The target is a bacterial ketosteroid isomerase-like protein.

Target sequence: MSTADVIRRYNDVFQLHDADALDALIAEDCVIENLDGRRTEGKAACVAWWRAIAENRDARFEIEDVFVSDDRAAIRWTYVYPGGSNRGVNLMRVRDGLIVEGLGYTKSS

Starting nanobody, numbered sequentially along the chain: DVQLVESGGGLVQPGGSLRLSCAASESISSRQSYAWYRQGPGEQRELVAVITSSGSTVYADSVKGRFTISRDNAKNMVYLLMSNLRPEDTAVYYCNRFLVGPWGQGTQVTVSS

Backbone model:
Amino acid sequence: MSTADVIRRYNDVFQLHDADALDALIAEDCVIENLDGRRTEGKAACVAWWRAIAENRDARFEIEDVFVSDDRAAIRWTYVYPGGSNRGVNLMRVRDGLIVEGLGYTKSS
Amino acid sequence: DVQLVESGGGLVQPGGSLRLSCAASESISSRQSYAWYRQGPGEQRELVAVITSSGSTVYADSVKGRFTISRDNAKNMVYLLMSNLRPEDTAVYYCNRFLVGPWGQGTQVTVSS
């Protein structure tokens, strides 16, 4: 599965609120660096964090753009929720068809 | 708009316990994850715990095994039970929908002898 295919499936999780799809996309040694700079390490922990986001059914991600190069991707997004929105970027790394790294950044207001 | 008001903070000795409460102005959504955050003196706000709409929980490493997040949808409440408190846990604690601003006033927790 190509990097682009993995990222498309990852984005679908949050656009379709299909949290159960995460388990097949995430590597055992996956790491997230959250928007506050904290690290989440390991598949179970990363799936739990991303599931918490996917289960926010009162909010949605809108994908502005995806740039893929080799084993890396940048996802530009808008997160829309009751009362507001914010914009950001996730920097992703894929290895052997699985996500190994997700780094989240938001635009400052 | 749902407003969330934090309470239950106070002064406690190291090793002590507190339960923080987060009251919603209307029903908490069964479709929404909720979270507690904290901000210590001169520090950035950090995520402490999340409880998902399905009841699953996630904790920051610094609080695992000591803090418990829970929710009571019937009472429109989210809770944070803090045990074995340390001076490092001193902070203003905030409750919010996960990944959604804006922030309330928070509740101060101070851990000192």

All structures and changes in binding described here are computed predictions, not measurements.

The first candidate is S29A/V50A. Judged against the starting design, its predicted hold on the target is far looser. In the starting binder, S29 in CDR1 hydrogen-bonds to target D58, and V50 in CDR2 packs on target W49. Alanine removes the hydroxyl from one and most of the nonpolar bulk from the other. The mutant has no reliable pose, so neither loss can be singled out, and the starting design remains the running best.

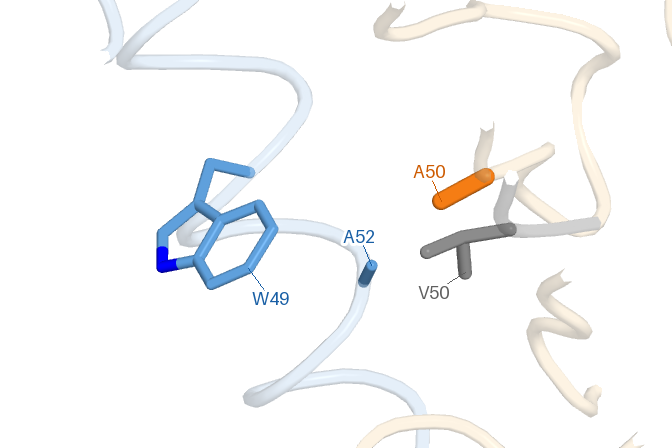
V50A beside target W49 and A52, with the old side chain in gray, the new one in orange and target residues in blue. These views use one predicted model apiece and draw its polar contacts as dashes; only those that persist from model to model count as bonds in the text.

The verdict on S56V/V100Q is greatly improved predicted binding. In CDR2, S56 has no steady contact, whereas valine packs on A48 and R51 of a target helix, plausibly by supplying nonpolar surface that serine lacks. In CDR3, Q100 rests on target Y81 as valine did. Binder S53 and G101 gain backbone hydrogen bonds to target E55 and Y81, respectively, while binder L99 leaves target Y79. The credit cannot be divided between the mutations, and both enter the running best.

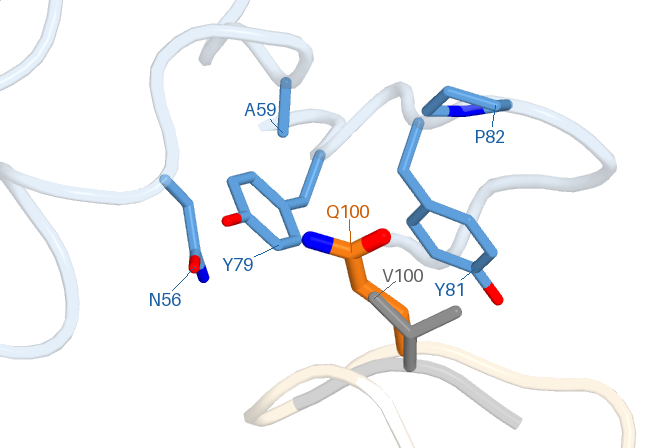
V100Q with target N56, A59, Y79, Y81 and P82.

With R31K, predicted target binding is sharply diminished. R31 in CDR1 lies against target loop residues R57 and D58, forming a salt bridge with D58. Lysine keeps the packing and the backbone-to-backbone hydrogen bond with R57, but loses the salt bridge and further hydrogen bonding to the R57 backbone. Binder S53 also loses its bonds to target E55. Positive charge alone seems insufficient, perhaps because the site needs arginine's reach and broad guanidinium group. R31 stays.

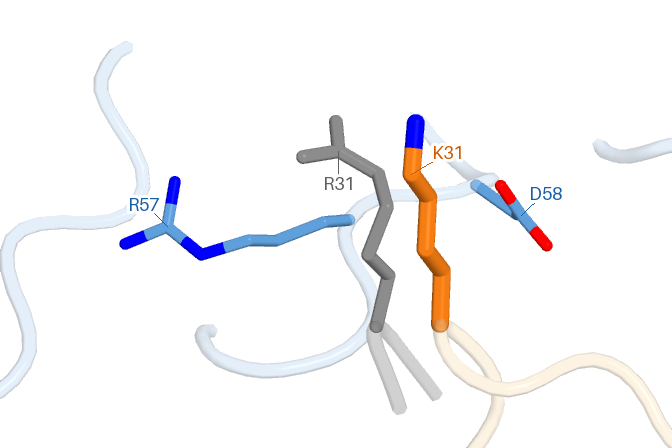
R31K with target R57 and D58.

For the F98W variant, the interface is predicted to bind far worse. F98 in CDR3 sits on a hydrophobic patch formed by target W49, A52 and I53, with its backbone hydrogen-bonded to target N56. Tryptophan yields no trustworthy pose. It is aromatic too, so the likely difficulty is fitting a larger ring system into this space. The mutation is dropped.

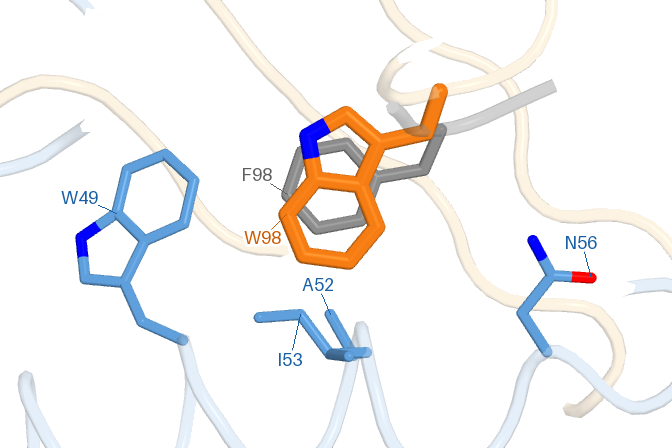
F98W with target W49, A52, I53 and N56.

Next is Q32Y/F98L, whose modelled hold on the target is much looser than that of the running best. Q32 in CDR1 only grazes target residues 55 to 58 and P82, while tyrosine packs on D58. L98 keeps the same partners as phenylalanine. Binder L99 regains target Y79, but other binder contacts go: R31 packing on target D58, the S53 backbone bond to target E55, and V56 packing on target R51. Tyrosine may crowd R31, or leucine may fill the patch less well. The pair cannot distinguish these possibilities, and neither mutation is kept.

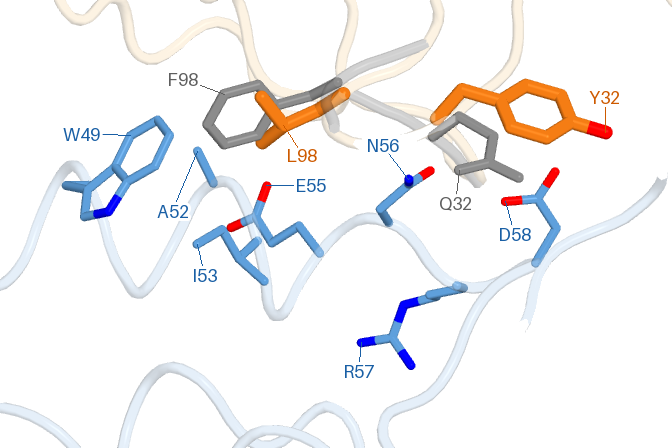
Q32Y/F98L with target W49, A52, I53 and E55 through D58.

The verdict on Q100E is essentially unchanged predicted binding. Glutamate keeps glutamine's packing on target Y81 and adds both packing and a hydrogen bond with target Y79. Binder Q32 gains a hydrogen bond to target N56, while binder R97 loses its bond to the backbone of target P82. The gains may be offset by that loss or by the cost of partly burying a charge. The running best keeps Q100.

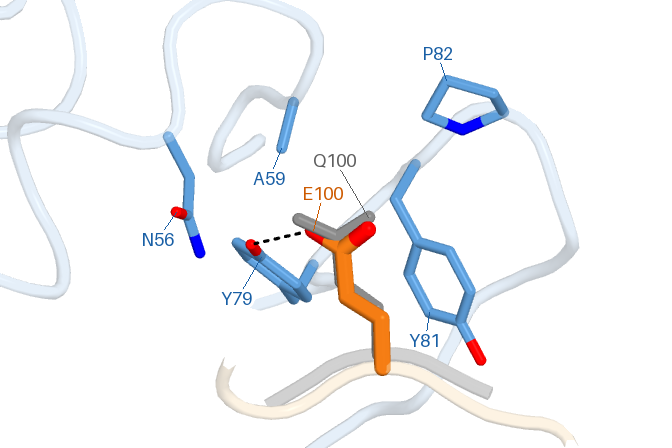
Q100E with target N56, A59, Y79, Y81 and P82.

R97N/Q100L leaves predicted target binding greatly diminished. Both positions are in CDR3, where R97 hydrogen-bonds to the backbone of target P82 and Q100 lies on target Y81. Asparagine may be too short to reach P82, and leucine removes a polar group, but no dependable pose emerges to show which matters. Q100E lost the P82 bond without a net penalty, so that bond alone is an unlikely explanation. Both mutations are set aside.

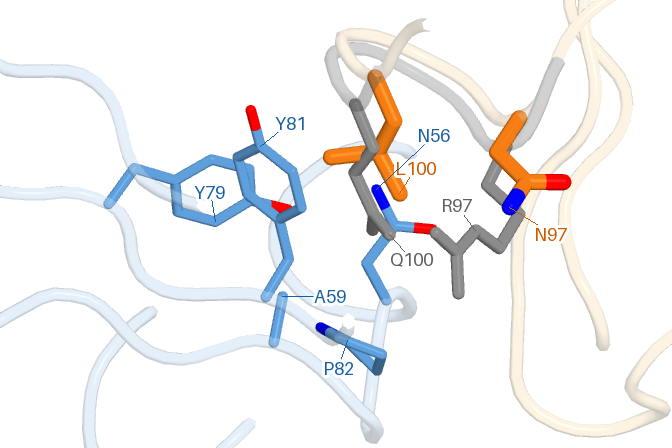
R97N/Q100L with target N56, A59, Y79, Y81 and P82.

For Q32L/V58F, the computed interface binds far worse. In CDR2, V58 packs on target A48, and phenylalanine extends this to W49. Leucine at 32 packs on target N56, which glutamine only brushed. Binder S33 gains a hydrogen bond to target E55, and binder R97 a salt bridge to target D58. However, binder R31 loses its backbone bond to target R57 and its packing on R57 and D58. Dislodging R31 probably outweighs the gains, though either mutation could be responsible. The running best is unchanged.

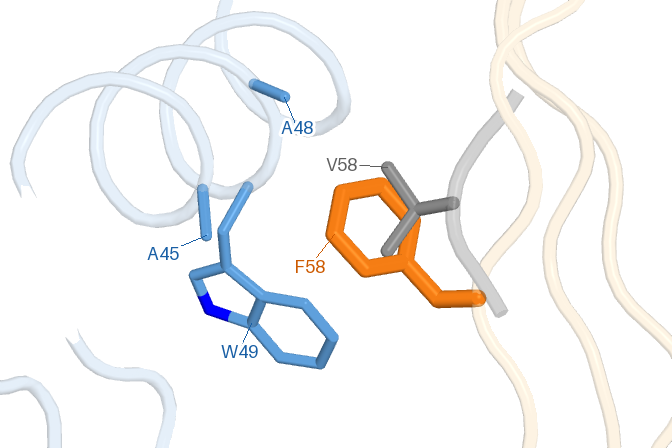
V58F with target A45, A48 and W49.

Judged against the running best, the F98E variant's predicted hold is far looser. The ring that covers target W49, A52 and I53 gives way to a carboxylate, and the model finds no convincing pose. A charge is costly to strip of water and is a poor partner for these nonpolar side chains. Together with F98W, this suggests that the patch selects for both size and hydrophobicity. F98 stays.

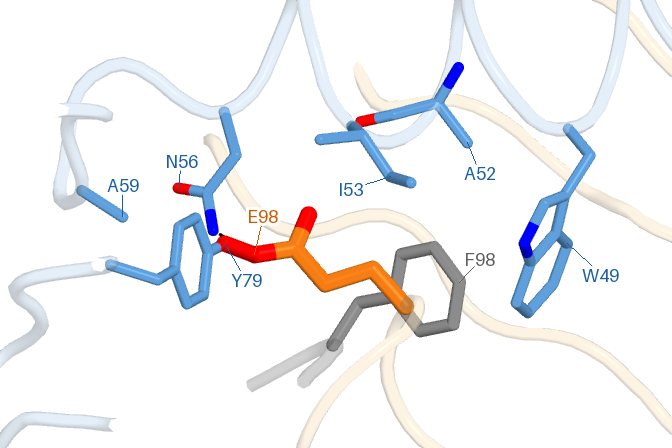
F98E with target W49, A52, I53, N56, A59 and Y79.

The verdict on Q32L/S54D is greatly reduced predicted binding. S54 in CDR2 hydrogen-bonds to target E55 through both its backbone and its side chain, while Q32 only skims the target. Aspartate would replace a hydrogen-bond donor with a negative charge beside that glutamate, making repulsion plausible. Yet the bound arrangement is uncertain, and Q32L also appeared in an earlier weakened pair, so S54D cannot take the blame alone. Neither is carried forward.

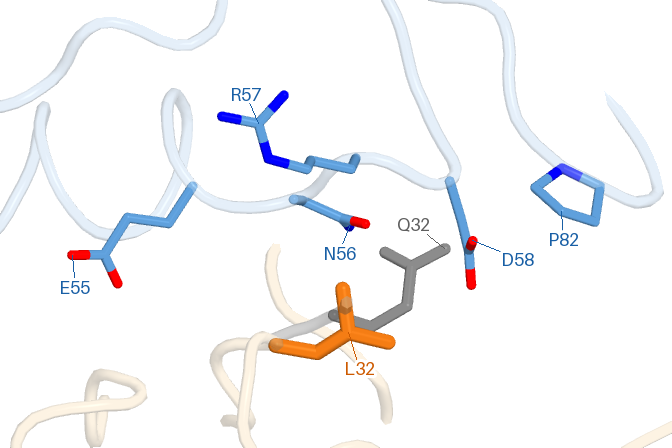
Q32L with target E55, N56, R57, D58 and P82.

With V58I, predicted target binding is enhanced. Valine at this CDR2 position reaches only target A48 in the running best, while isoleucine packs on both A48 and W49. Its extra carbon probably fills space against the helix while preserving valine's branched shape. Phenylalanine reached the same partners, but alongside Q32L, so its own effect remains unknown. V58I joins the running best.

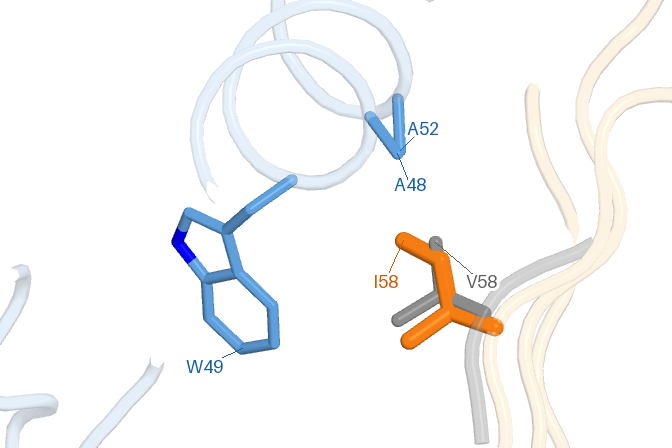
V58I with target A48, W49 and A52.

For the G101F variant, the interface is expected to bind worse. G101 in CDR3 makes a backbone hydrogen bond to target Y81. Phenylalanine retains that bond and adds no steady packing, so the contacts do not explain the decline. The loop may depend on glycine's small size or backbone freedom. G101 is retained.

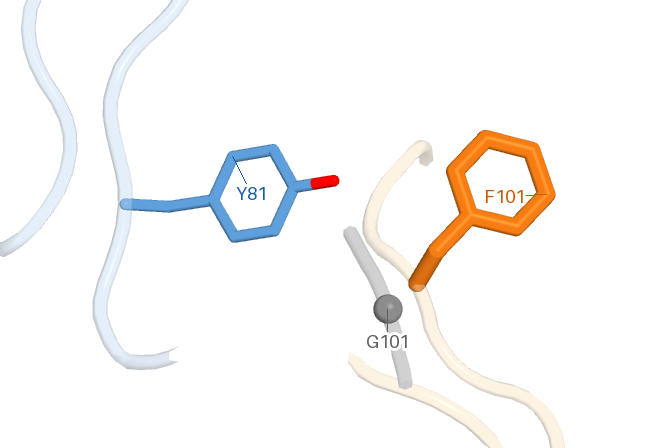
G101F with target Y81.

The next candidate, V56M, has a looser predicted hold than the running best. Valine at this CDR2 position now packs on target R51, whereas methionine packs on A48 instead. That exchange does not clearly account for the result, although a compact, branched side chain may settle against the helix at less cost than a long, flexible one. V56 stays.

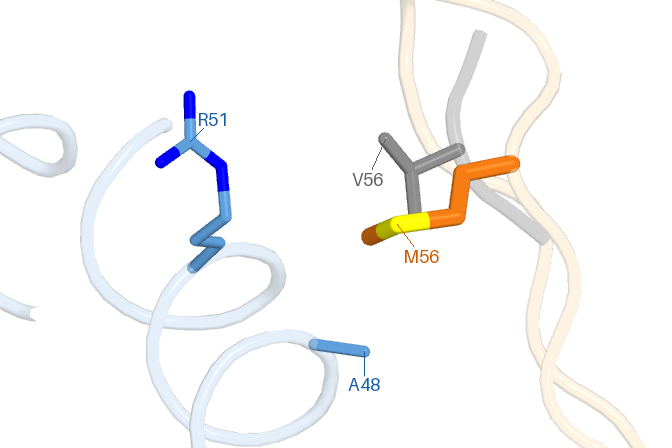
V56M with target A48 and R51.

The verdict on T52S is improved predicted binding. Like threonine, serine at this CDR2 position packs on target A52 and hydrogen-bonds to target E55. The difference appears nearby, where binder V56 regains packing on target A48. Removing the methyl group may let the loop sit closer to the helix while keeping the useful hydroxyl. T52S is added to the running best.

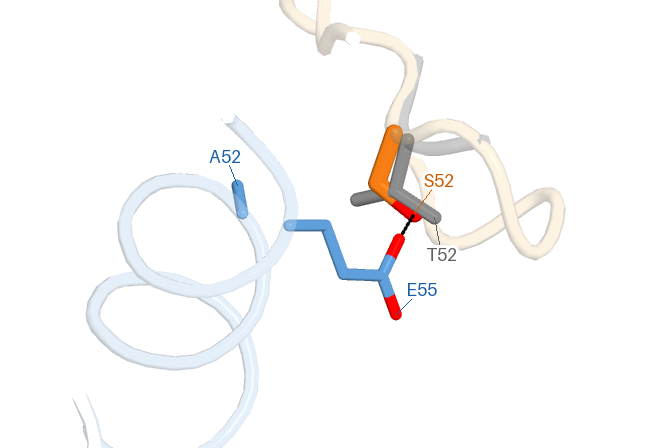
T52S with target A52 and E55.

With G101R, modelled target binding is diminished. Arginine loses the backbone hydrogen bond that glycine makes to target Y81 and only grazes that residue. Binder S33 also stops packing on target A52. Since phenylalanine lowered predicted binding even with the bond intact, the shared problem is more likely bulk or restricted backbone shape than charge. Glycine remains.

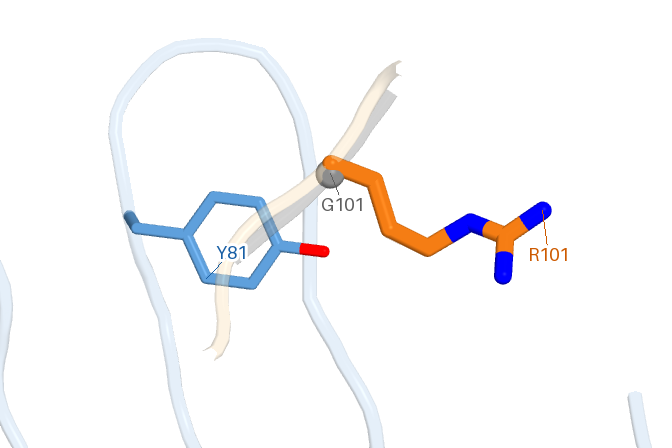
G101R with target Y81.

For the R31I variant, the interface is predicted to bind far worse. Isoleucine keeps the backbone hydrogen bond to target R57 and still packs on R57 and D58, but it cannot form the salt bridge with D58. Binder S33 also loses its packing on target A52. Lysine lost the same salt bridge with a similarly large penalty, which points to the arginine-aspartate pairing as an anchor. R31 is kept.

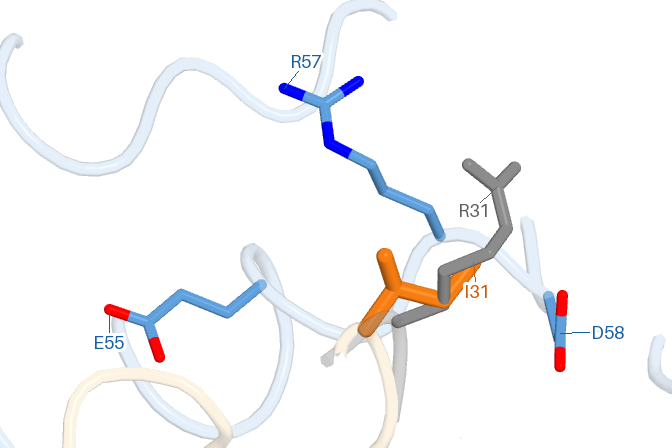
R31I with target E55, R57 and D58.

Judged against the running best, the Y59F variant's predicted hold is neither firmer nor looser. Y59 in CDR2 makes only glancing contact with target R38, and phenylalanine has no steady contact at all. The hydroxyl appears to contribute little at this edge of the interface, and the running best keeps tyrosine.

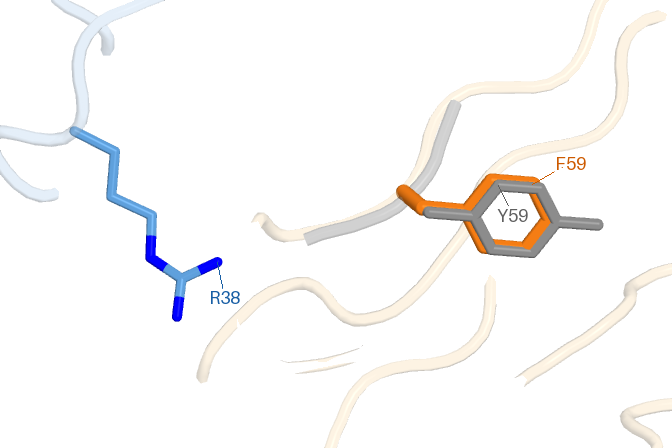
Y59F with target R38.

The best design overall carries T52S/S56V/V58I/V100Q. Its interface is modelled with confidence, and its predicted binding is far better than that of the starting nanobody.

Final sequence: DVQLVESGGGLVQPGGSLRLSCAASESISSRQSYAWYRQGPGEQRELVAVISSSGVTIYADSVKGRFTISRDNAKNMVYLLMSNLRPEDTAVYYCNRFLQGPWGQGTQVTVSS

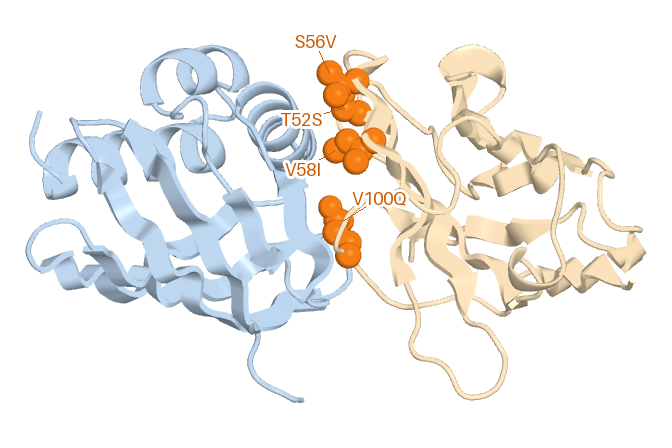
The whole final complex, with the target in pale blue, the binder in pale orange and side chains that differ from the start as orange spheres.

Against this target, the predictions favor closely fitted nonpolar side chains on the helix bearing A48, W49, A52 and I53. Phenylalanine at binder position 98 covers that patch, supported by binder L47 on W49 and L99 on I53. Compact, branched residues suit its edge, with valine at binder position 56 and isoleucine at 58.

Around the patch, the models favor specific polar partners. Binder R31 pairs with target D58 and bonds to the R57 backbone. Binder S52, S53 and S54 offer small hydrogen-bonding groups to target E55, while the backbones of binder S33 and F98 engage target N56. Beside target Y81, glutamine and glutamate serve about equally at binder position 100, and glycine is preferred at 101. Binder position 59 accepts tyrosine or phenylalanine.

The predictions argue against replacing binder R31, even with lysine, and against tryptophan or a negative charge at 98, methionine at 56, or bulky residues at 101. Hydrophobic replacements at binder position 32 and aspartate at 54 also call for caution, though they appear only in paired mutations. Added contacts do not reliably improve predicted binding, and they are most promising when the existing anchors stay in place.